User: The target is protein kinase Doc.

Target sequence: MRHISPEELIALHDANISRYGGLPGMSDPGRAEAIIGRVQARVAYEEITDLFEVSATYLVATARGHIFNDANKRTALNSALLFLRRNGVQVFDSPELADLTVGAATGEISVSSVADTLRRLYGSAE

Starting minibinder: RNDHFYVFALNGGFEFFLAVSDALTEIGDEAPANPEEGVSSKELLKRYQKAFKKLVKEFRKKYDQ

Folding the sequences together gives this model.
């Protein structure tokens, strides 16, 4: 599977700030590297091979990680969909995505519940 | 107040996401796997920033009239 680099996460965030506005930059230098490194280390150590579980791990880590000054929730969802798309999963917009991301950020929705929702939305057996 | 989180609410928002995601993947595919032979993190960030600056300009022209 192809992971997201810290550089790609930063670029994705910066593109969103440029398009939609908001406060640029990270809350703390090196936070993107730390959070992304933790995600990838967890995936390797736990031997996670399910694309939806890995995608959900990126979403939750980014939504809760306080990596950026603004747009953490938008970047979190974008990173999850980017991961799925680059690994061959067809993605599309859905009205469920906003509430899913907010619930993940607040801690109301677990990683596994995020994965279940993403699998239901995008995991077509065709 | 109706200040809800809207990920793809603007005209062309999902299309913008797709364009950015494909550009990031394409640029990443061009980078060598070996860091010693490859592009530095700083150079990768410059390439990404150049690509999304172009996309932001194009999408603003197309959708933000």
């Amino acid at each position: 599977m192809r992971h997201i680099s810290p550089e790609e996460l930063i670029a994705l965030h910066d593109a969103n700030i440029s398009r939609y506005g908001g406060l640029p930059g990270m809350s703390d230098p090196g936070r993107a590297e730390a959070i992304i490194g933790r995600v990838q280390a967890r995936v390797a150590y736990e031997e996670i091979t399910d694309l939806f579980e890995v995608s959900a791990t990126y979403l939750v880590a980014t939504a809760r990680g306080h990596i950026f000054n603004d747009a953490n929730k938008r970047t979190a969802l974008n990173s999850a969909l980017l991961f799925l798309r680059r690994n061959g999963v067809q993605v599309f917009d859905s009205p469920e995505l906003a509430d899913l991301t907010v619930g993940a950020a607040t801690g109301e929705i677990s990683v596994s519940s995020v994965a279940d929702t993403l699998r239901r939305l995008y995991g077509s057996a065709e | 107040r109706n200040d809800h989180f809207y990920v793809f609410a603007l005209n062309g928002g999902f299309e913008f996401f797709l364009a950015v995601s494909d550009a990031l993947t394409e640029i990443g595919d061009e980078a060598p796997a070996n860091p010693e032979e490859g592009v530095s993190s700083k150079e990768l960030l410059k390439r990404y920033q150049k690509a999304f600056k172009k996309l932001v300009k194009e999408f603003r022209k197309k959708y933000d009239q």

Model: All structures and binding outcomes discussed here are computed predictions, not measurements.

User: Should I prioritize Asp29Tyr/Phe52Asn when choosing which binders to make?

Model: Yes, predicted binding rises, and this mutant becomes the running best. In helix 2, Phe52 rested against target Ala11 and Ala15; asparagine keeps the Ala15 contact and hydrogen-bonds to Ala11's backbone. In helix 1, Tyr29 trades a salt bridge with target Arg2 for packing. Neither replacement can be credited alone.

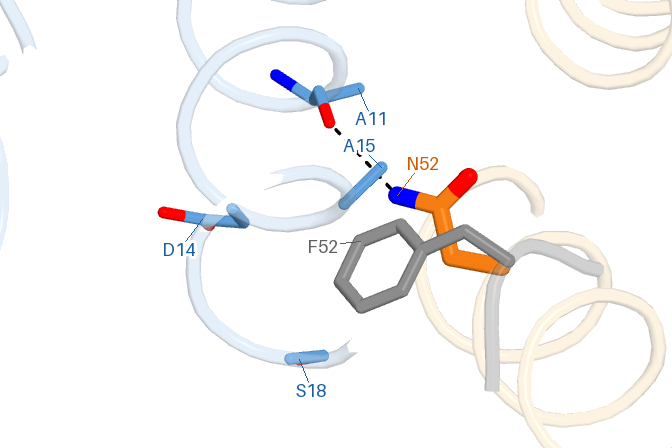
Phe52Asn is shown with the old side chain gray, the new one orange, and target Ala11, Asp14, Ala15 and Ser18 blue. Each close-up shows one of several predicted models, with close polar atoms joined by dashes; some don't hold up in repeat predictions, and the text doesn't count them.

User: Evaluate the effect of His4Leu/Val7Phe on affinity.

Model: No discernible effect is predicted, so the running best stands. In the binder's opening loop, Leu4 forms a backbone hydrogen bond with target Arg74, which histidine only grazed, while Phe7 loses valine's contact with target Ala98.

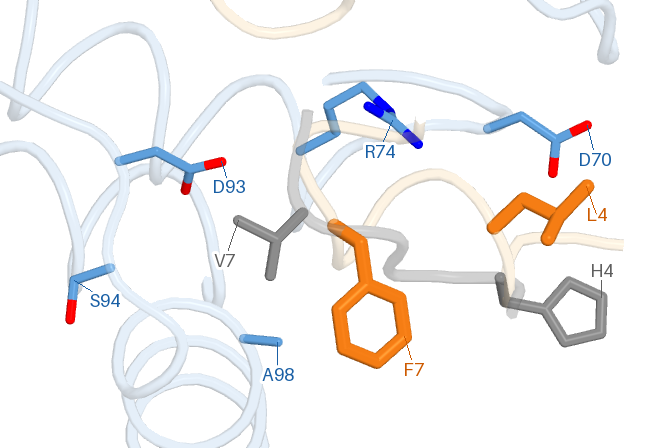
His4Leu/Val7Phe is shown with target Arg74, Asp93 and Ala98.

User: Predict the consequence of Tyr29Asp/Pro32Glu for target engagement.

Model: Stronger engagement is expected, and both replacements carry forward. Restoring Asp29 recovers the salt bridge with target Arg2, a plausible contributor. Position 32 makes no lasting contact before or after, so its share is unclear.

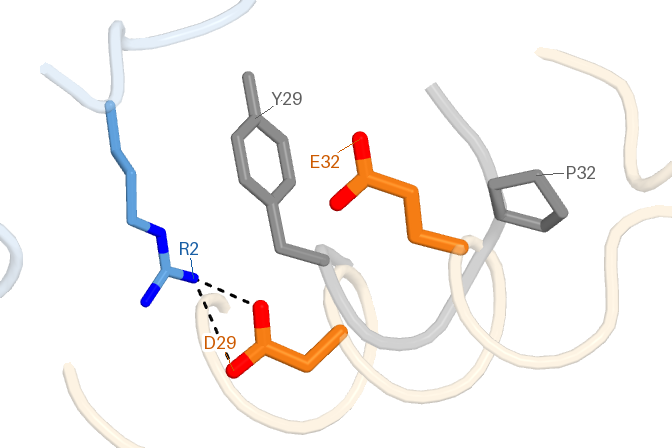
Tyr29Asp/Pro32Glu appears with target Arg2, the old binder overlaid on the new pose.

User: Should I prioritize Val7Ala/Phe8Trp?

Model: There is no particular reason to; predicted binding is unchanged. Ala7 gives up valine's contacts with target Leu77 and Ala98. The larger ring at position 8 stays on target Leu77 but exchanges Leu81 and Asp93 for Tyr20.

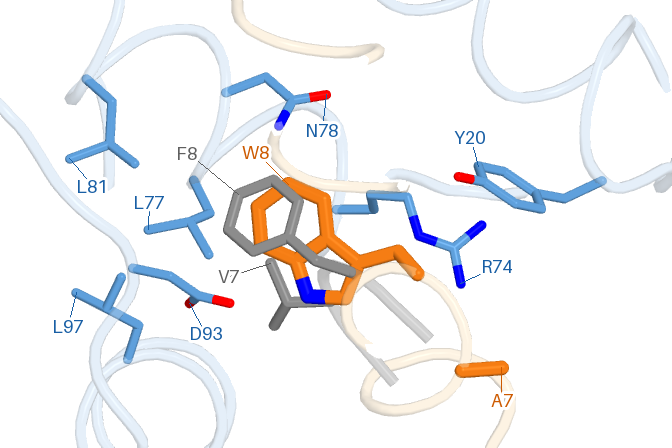
Val7Ala/Phe8Trp is drawn with target Tyr20, Leu77, Leu81 and Asp93.

User: How does Phe5Met/Asp22Tyr affect affinity?

Model: Modelled affinity stays about level. Met5 leaves the patch phenylalanine covered, target Lys73, Arg74, Ala98, Thr101 and Val102. Tyr22 lies against target Arg85 in place of a salt bridge, while binder Ser21 gains hydrogen bonds to that arginine, perhaps compensating.

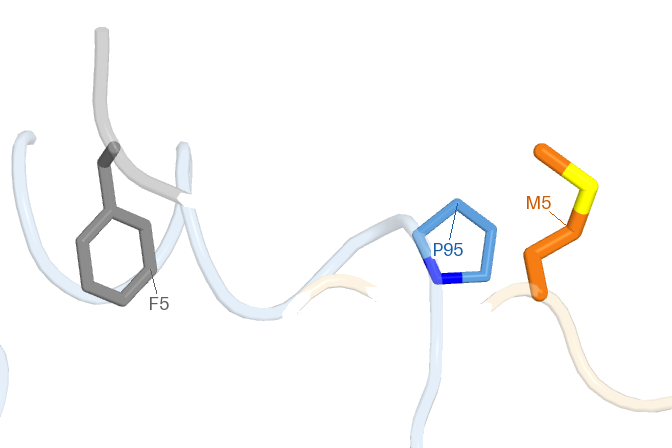
Phe5Met appears near target Pro95, the old binder overlaid on the new pose.

User: What would Phe8Asp/Asp29Ile do to engagement?

Model: No change is expected. Asp8 loses the ring's contacts with target Leu77, Leu81 and Asp93, and Ile29 cannot form a salt bridge with target Arg2. Binder Glu32 takes over that pairing, which may cushion the loss.

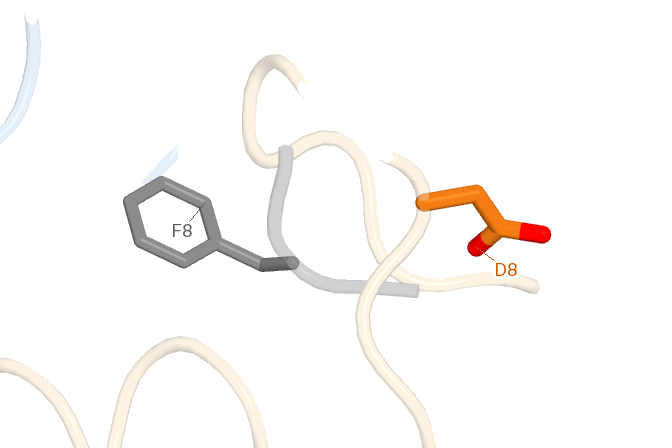
Phe8Asp is shown with the old binder overlaid on the new pose and no target residue near enough to draw.

User: Is Val7Thr worth prioritizing?

Model: Not particularly; predicted binding is about the same. Threonine, shaped like valine but more polar, keeps the contact with target Leu77 and drops the one with Ala98.

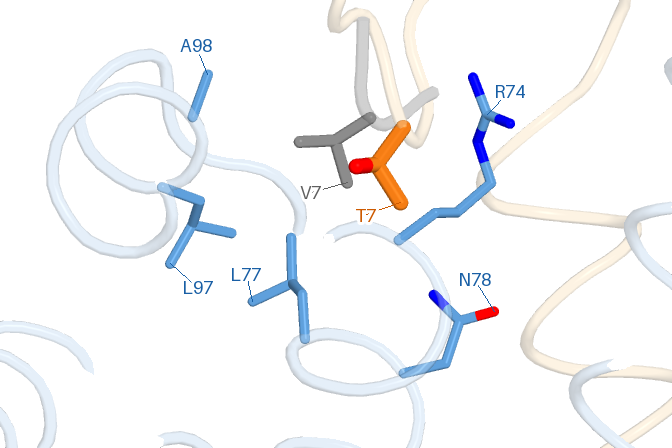
Val7Thr is drawn with target Arg74, Leu77 and Ala98.

User: Evaluate the effect of Tyr48Arg/Arg60Met on affinity.

Model: Predicted affinity decreases sharply, so the running best stays. In helix 2, Arg48 gains salt bridges with target Glu7 and Glu8 but loses tyrosine's contact with Ala11. Met60 touches target Ser18 and Arg19 but lacks arginine's hydrogen bond to the Ser18 backbone. Binder Val20, Ser41 and Leu45 also lose contacts, suggesting a poorer fit that the new charge pairs cannot offset.

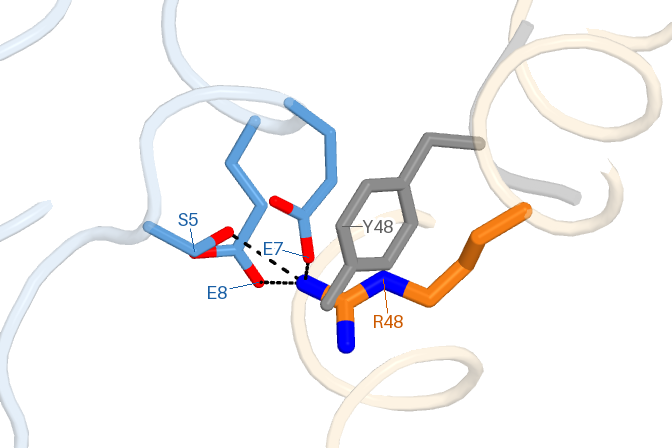
Tyr48Arg appears with target Ser5, Glu7 and Glu8, the old binder overlaid on the new pose.

User: Predict the consequence of Gly28Arg for engagement.

Model: Stronger engagement is predicted, making this the running best. Glycine offered no stable contact from helix 1; arginine forms a salt bridge with target Glu8 and a hydrogen bond to the backbone of target His3. Binder Glu32 also pairs with target Arg2. These gains apparently outweigh repulsion from nearby target Arg2 and Arg86.

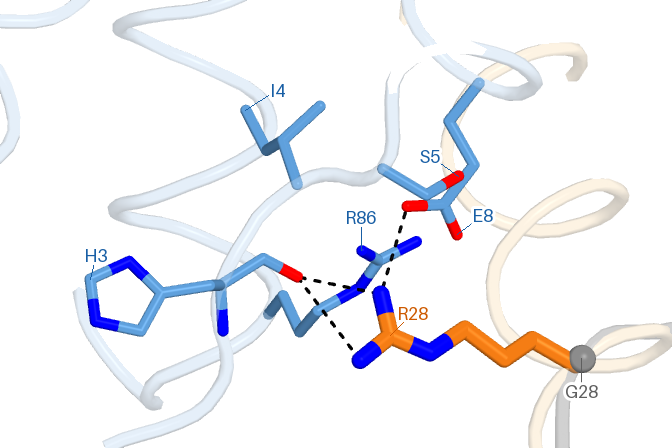
Gly28Arg is shown with target His3, Glu8 and Arg86.

User: Should I prioritize Ser21Ile/Thr25Asp?

Model: Not especially; computed binding is unchanged. Ile21 settles against target Leu82 and Arg85, where serine made little contact, and Asp25 turns a hydrogen bond with target Arg86 into a salt bridge. However, Asp25 sits near the negative target Glu8, and binder Phe17 loses target Leu82, possibly cancelling the gains.

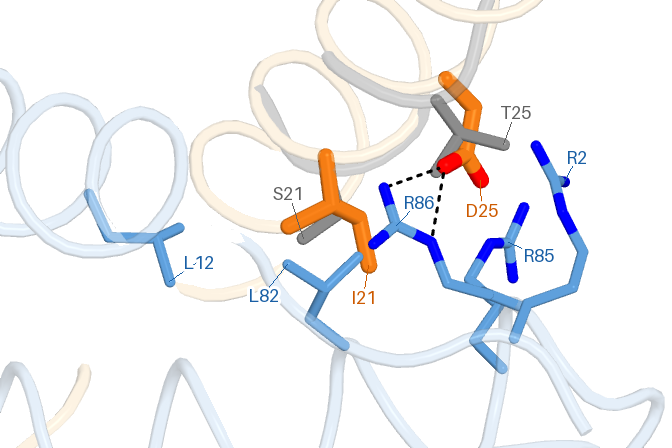
Ser21Ile/Thr25Asp is drawn with target Leu82, Arg85 and Arg86.

User: How does Phe5Val/Leu18Glu affect affinity?

Model: The prediction shows no discernible effect. The smaller Val5 retains target Lys73, Ala98 and Thr101 but not Arg74 or Val102. Glu18 leans on target Arg85 as leucine did and adds a salt bridge.

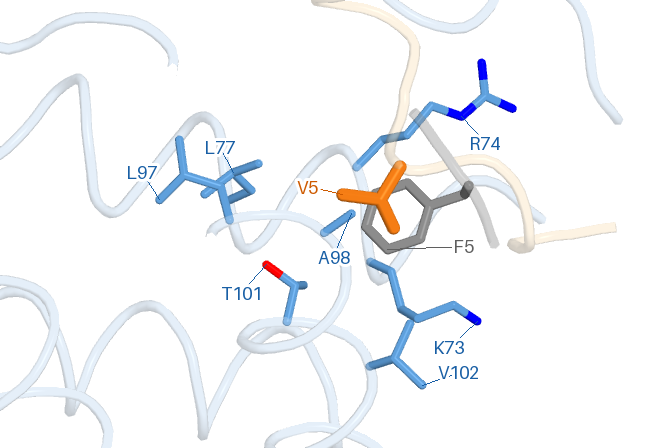
Phe5Val is shown with target Lys73, Ala98 and Thr101.

User: What would Phe5Ile/Arg28Lys do to engagement?

Model: Engagement is expected to hold steady. Ile5 only brushes phenylalanine's patch. Lys28 loses the hydrogen bond to target His3 but keeps the salt bridge with target Glu8, so the positive charge may be what matters there.

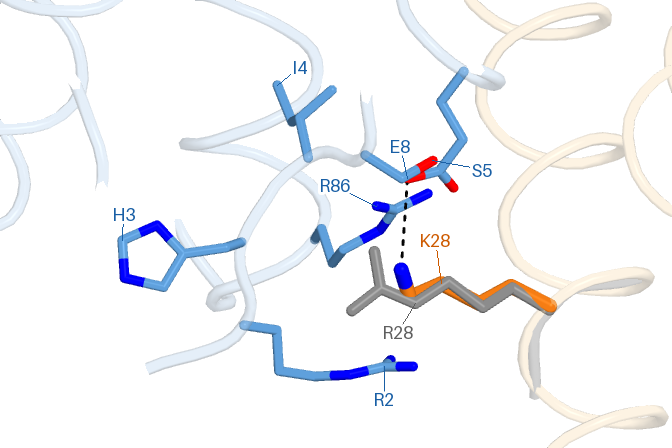
Arg28Lys is drawn with target His3, Glu8 and Arg86.

User: Does Phe5Asp/Phe8Asn deserve priority?

Model: No special priority; predicted binding is unchanged. Asp5 swaps broad packing for a salt bridge with target Lys73 and a hydrogen bond to the backbone of target Ala71. Asn8 largely lets go of target Leu81 and Asp93. Neither loop ring seems essential.

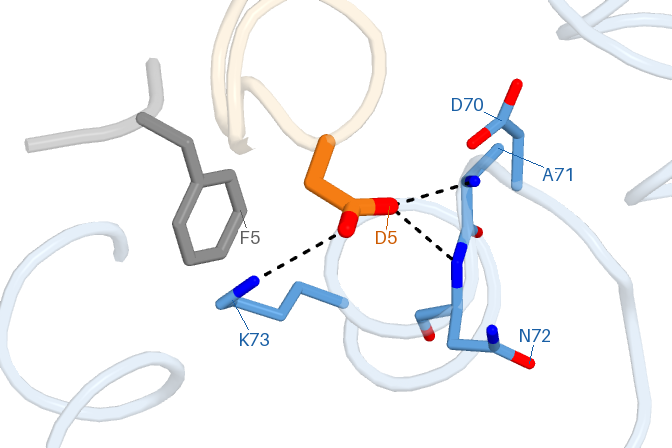
Phe5Asp appears with target Ala71 and Lys73, the old binder overlaid on the new pose.

User: Evaluate the effect of Phe5Leu/Leu10Glu on affinity.

Model: Computed affinity is about the same. Leu5, still hydrophobic, preserves most of phenylalanine's contacts. Leu10 lay against target Arg19 and Tyr20, whereas glutamate merely skims Tyr20.

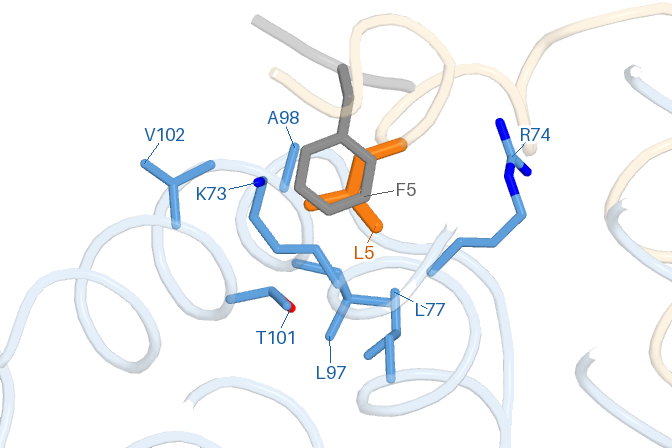
Phe5Leu is shown with target Lys73, Arg74, Ala98 and Thr101.

User: Predict the consequence of Leu45His for engagement.

Model: No change is predicted. Histidine loses leucine's packing against target Glu7 and Ile10. Nearby in helix 2, binder Ser41 gains a hydrogen bond to Glu7 and binder Gln49 packs against target Asp14, perhaps making up the difference.

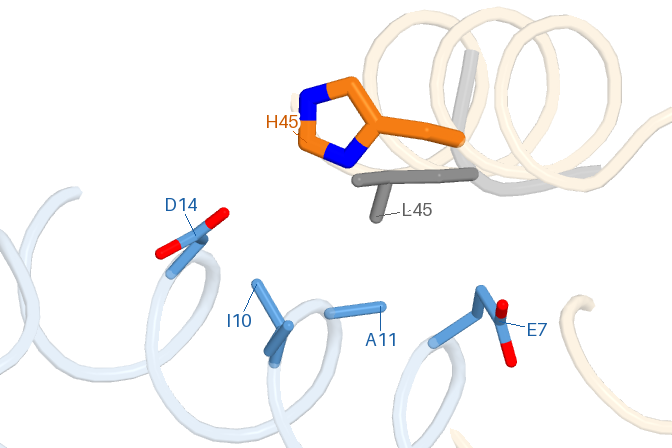
Leu45His is drawn with target Glu7, Ile10 and Asp14.

User: Should I prioritize Phe5Val/Asn11Pro?

Model: Yes, predicted binding rises, and this mutant becomes the running best. Val5 withdraws from most of phenylalanine's patch, and Pro11 loses asparagine's backbone hydrogen bond with target Arg19. Instead, binder Asn2 and Asp3 gain hydrogen bonds to target Arg74 and Ala71, respectively. Proline's rigidity may favor this loop arrangement, since Phe5Val brought no gain alongside Leu18Glu, but Asn11Pro is not isolated here.

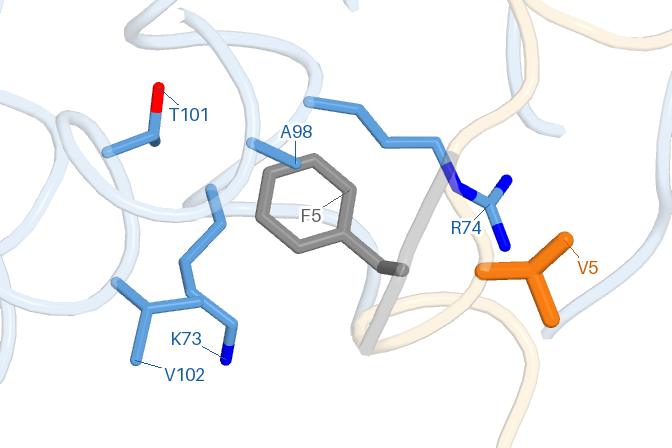
Phe5Val is shown with target Lys73, Arg74 and Ala98.

User: How does Phe16Trp affect affinity?

Model: Predicted affinity drops steeply, and the replacement is not kept. In helix 1, Phe16 sits against target Ala15 and Arg19; tryptophan also reaches Asn16 and Tyr20. Yet binder Asn2 and Asp3 lose their holds on target Arg74 and Ala71, so the bulkier ring may displace the loop.

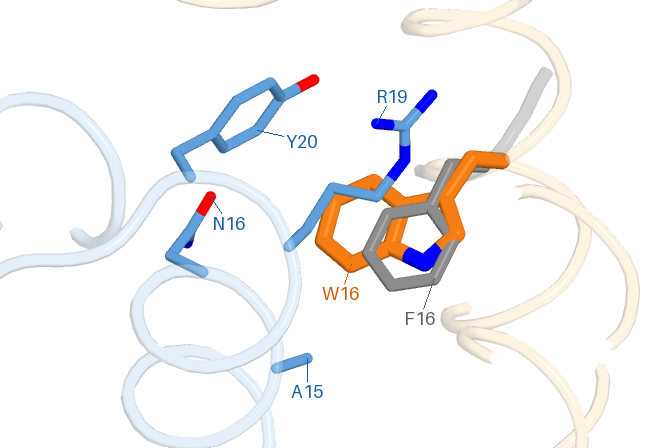
Phe16Trp is drawn with target Ala15, Asn16, Arg19 and Tyr20.

User: What would Phe16Val/Leu24Lys do to engagement?

Model: Far weaker engagement is expected, leaving the running best in place. This mutant cannot be placed reliably on the target, so its contacts are unknown. Valine may leave a gap over target Ala15 and Arg19, and lysine puts a charge where leucine covered target Glu8, Ala11 and Leu12. Either could be responsible.

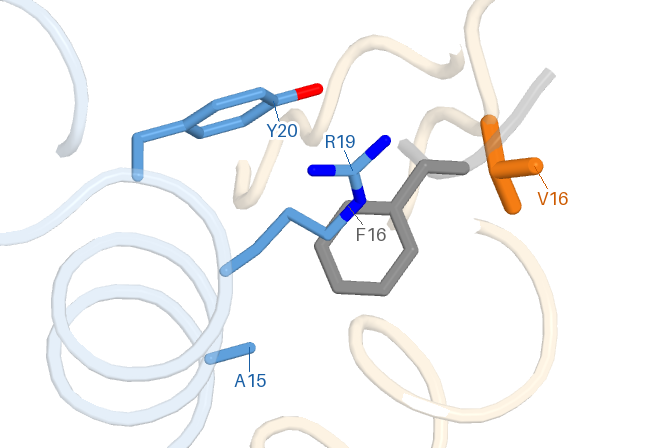
Phe16Val appears with target Ala15, Arg19 and Tyr20, the mutant overlaid on the earlier design's pose.

User: Should I prioritize Phe14Asp/Val20Phe?

Model: No, deprioritize it; predicted binding falls. Asp14 abandons the ring's contacts with target Val91, Phe92 and Asp93. Phe20 spreads from target Ala15 onto Ala11 and Leu12, while binder Asn2 and Asp3 again lose contacts. Lost packing at 14 and crowding at 20 are both plausible causes.

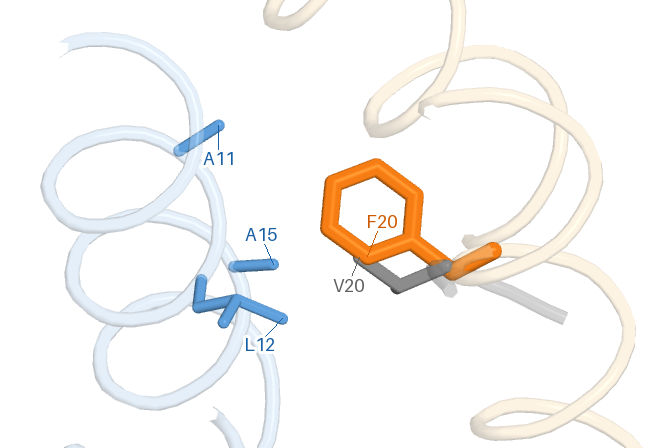
Val20Phe is shown with target Ala11, Leu12 and Ala15.

User: Which design ranks highest overall?

Model: The one carrying Phe5Val/Asn11Pro/Gly28Arg/Pro32Glu/Phe52Asn. It is predicted to bind far better than the start, with a confidently modelled interface.

Its sequence: RNDHVYVFALPGGFEFFLAVSDALTEIRDEAEANPEEGVSSKELLKRYQKANKKLVKEFRKKYDQ

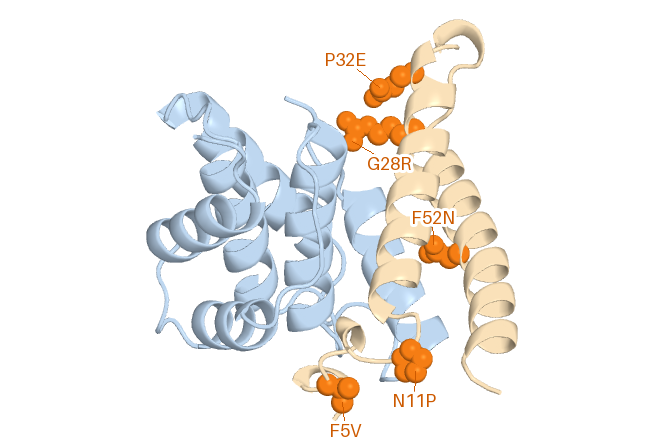
The whole complex shows the target in pale blue and the binder in pale orange, with side chains that differ from the start as orange spheres.

User: What does this target want from a binder?

Model: The predictions favor a hydrophobic face on helix 1: Phe14 on the target's Val91 to Asp93 loop, Phe16 and Val20 on target Ala15, Phe17 on target Leu81 and Leu82, and Leu24 on target Leu12. Further along, they favor complementary charges, positive at binder position 28 for target Glu8 and acidic at 29 or 32 for target Arg2.

On helix 2, the preferred design has Tyr48 against target Ala11, with Asn52 and Arg60 hydrogen-bonding to the target's backbone. The opening loop tolerates many side chains and ranks best with Val5 and Pro11 together.

The predictions argue against tryptophan at 16, and against Tyr48Arg/Arg60Met, Phe16Val/Leu24Lys and Phe14Asp/Val20Phe, though blame within each pair is unresolved. Mutants adding salt bridges to target Arg85 or Arg86 show no predicted advantage.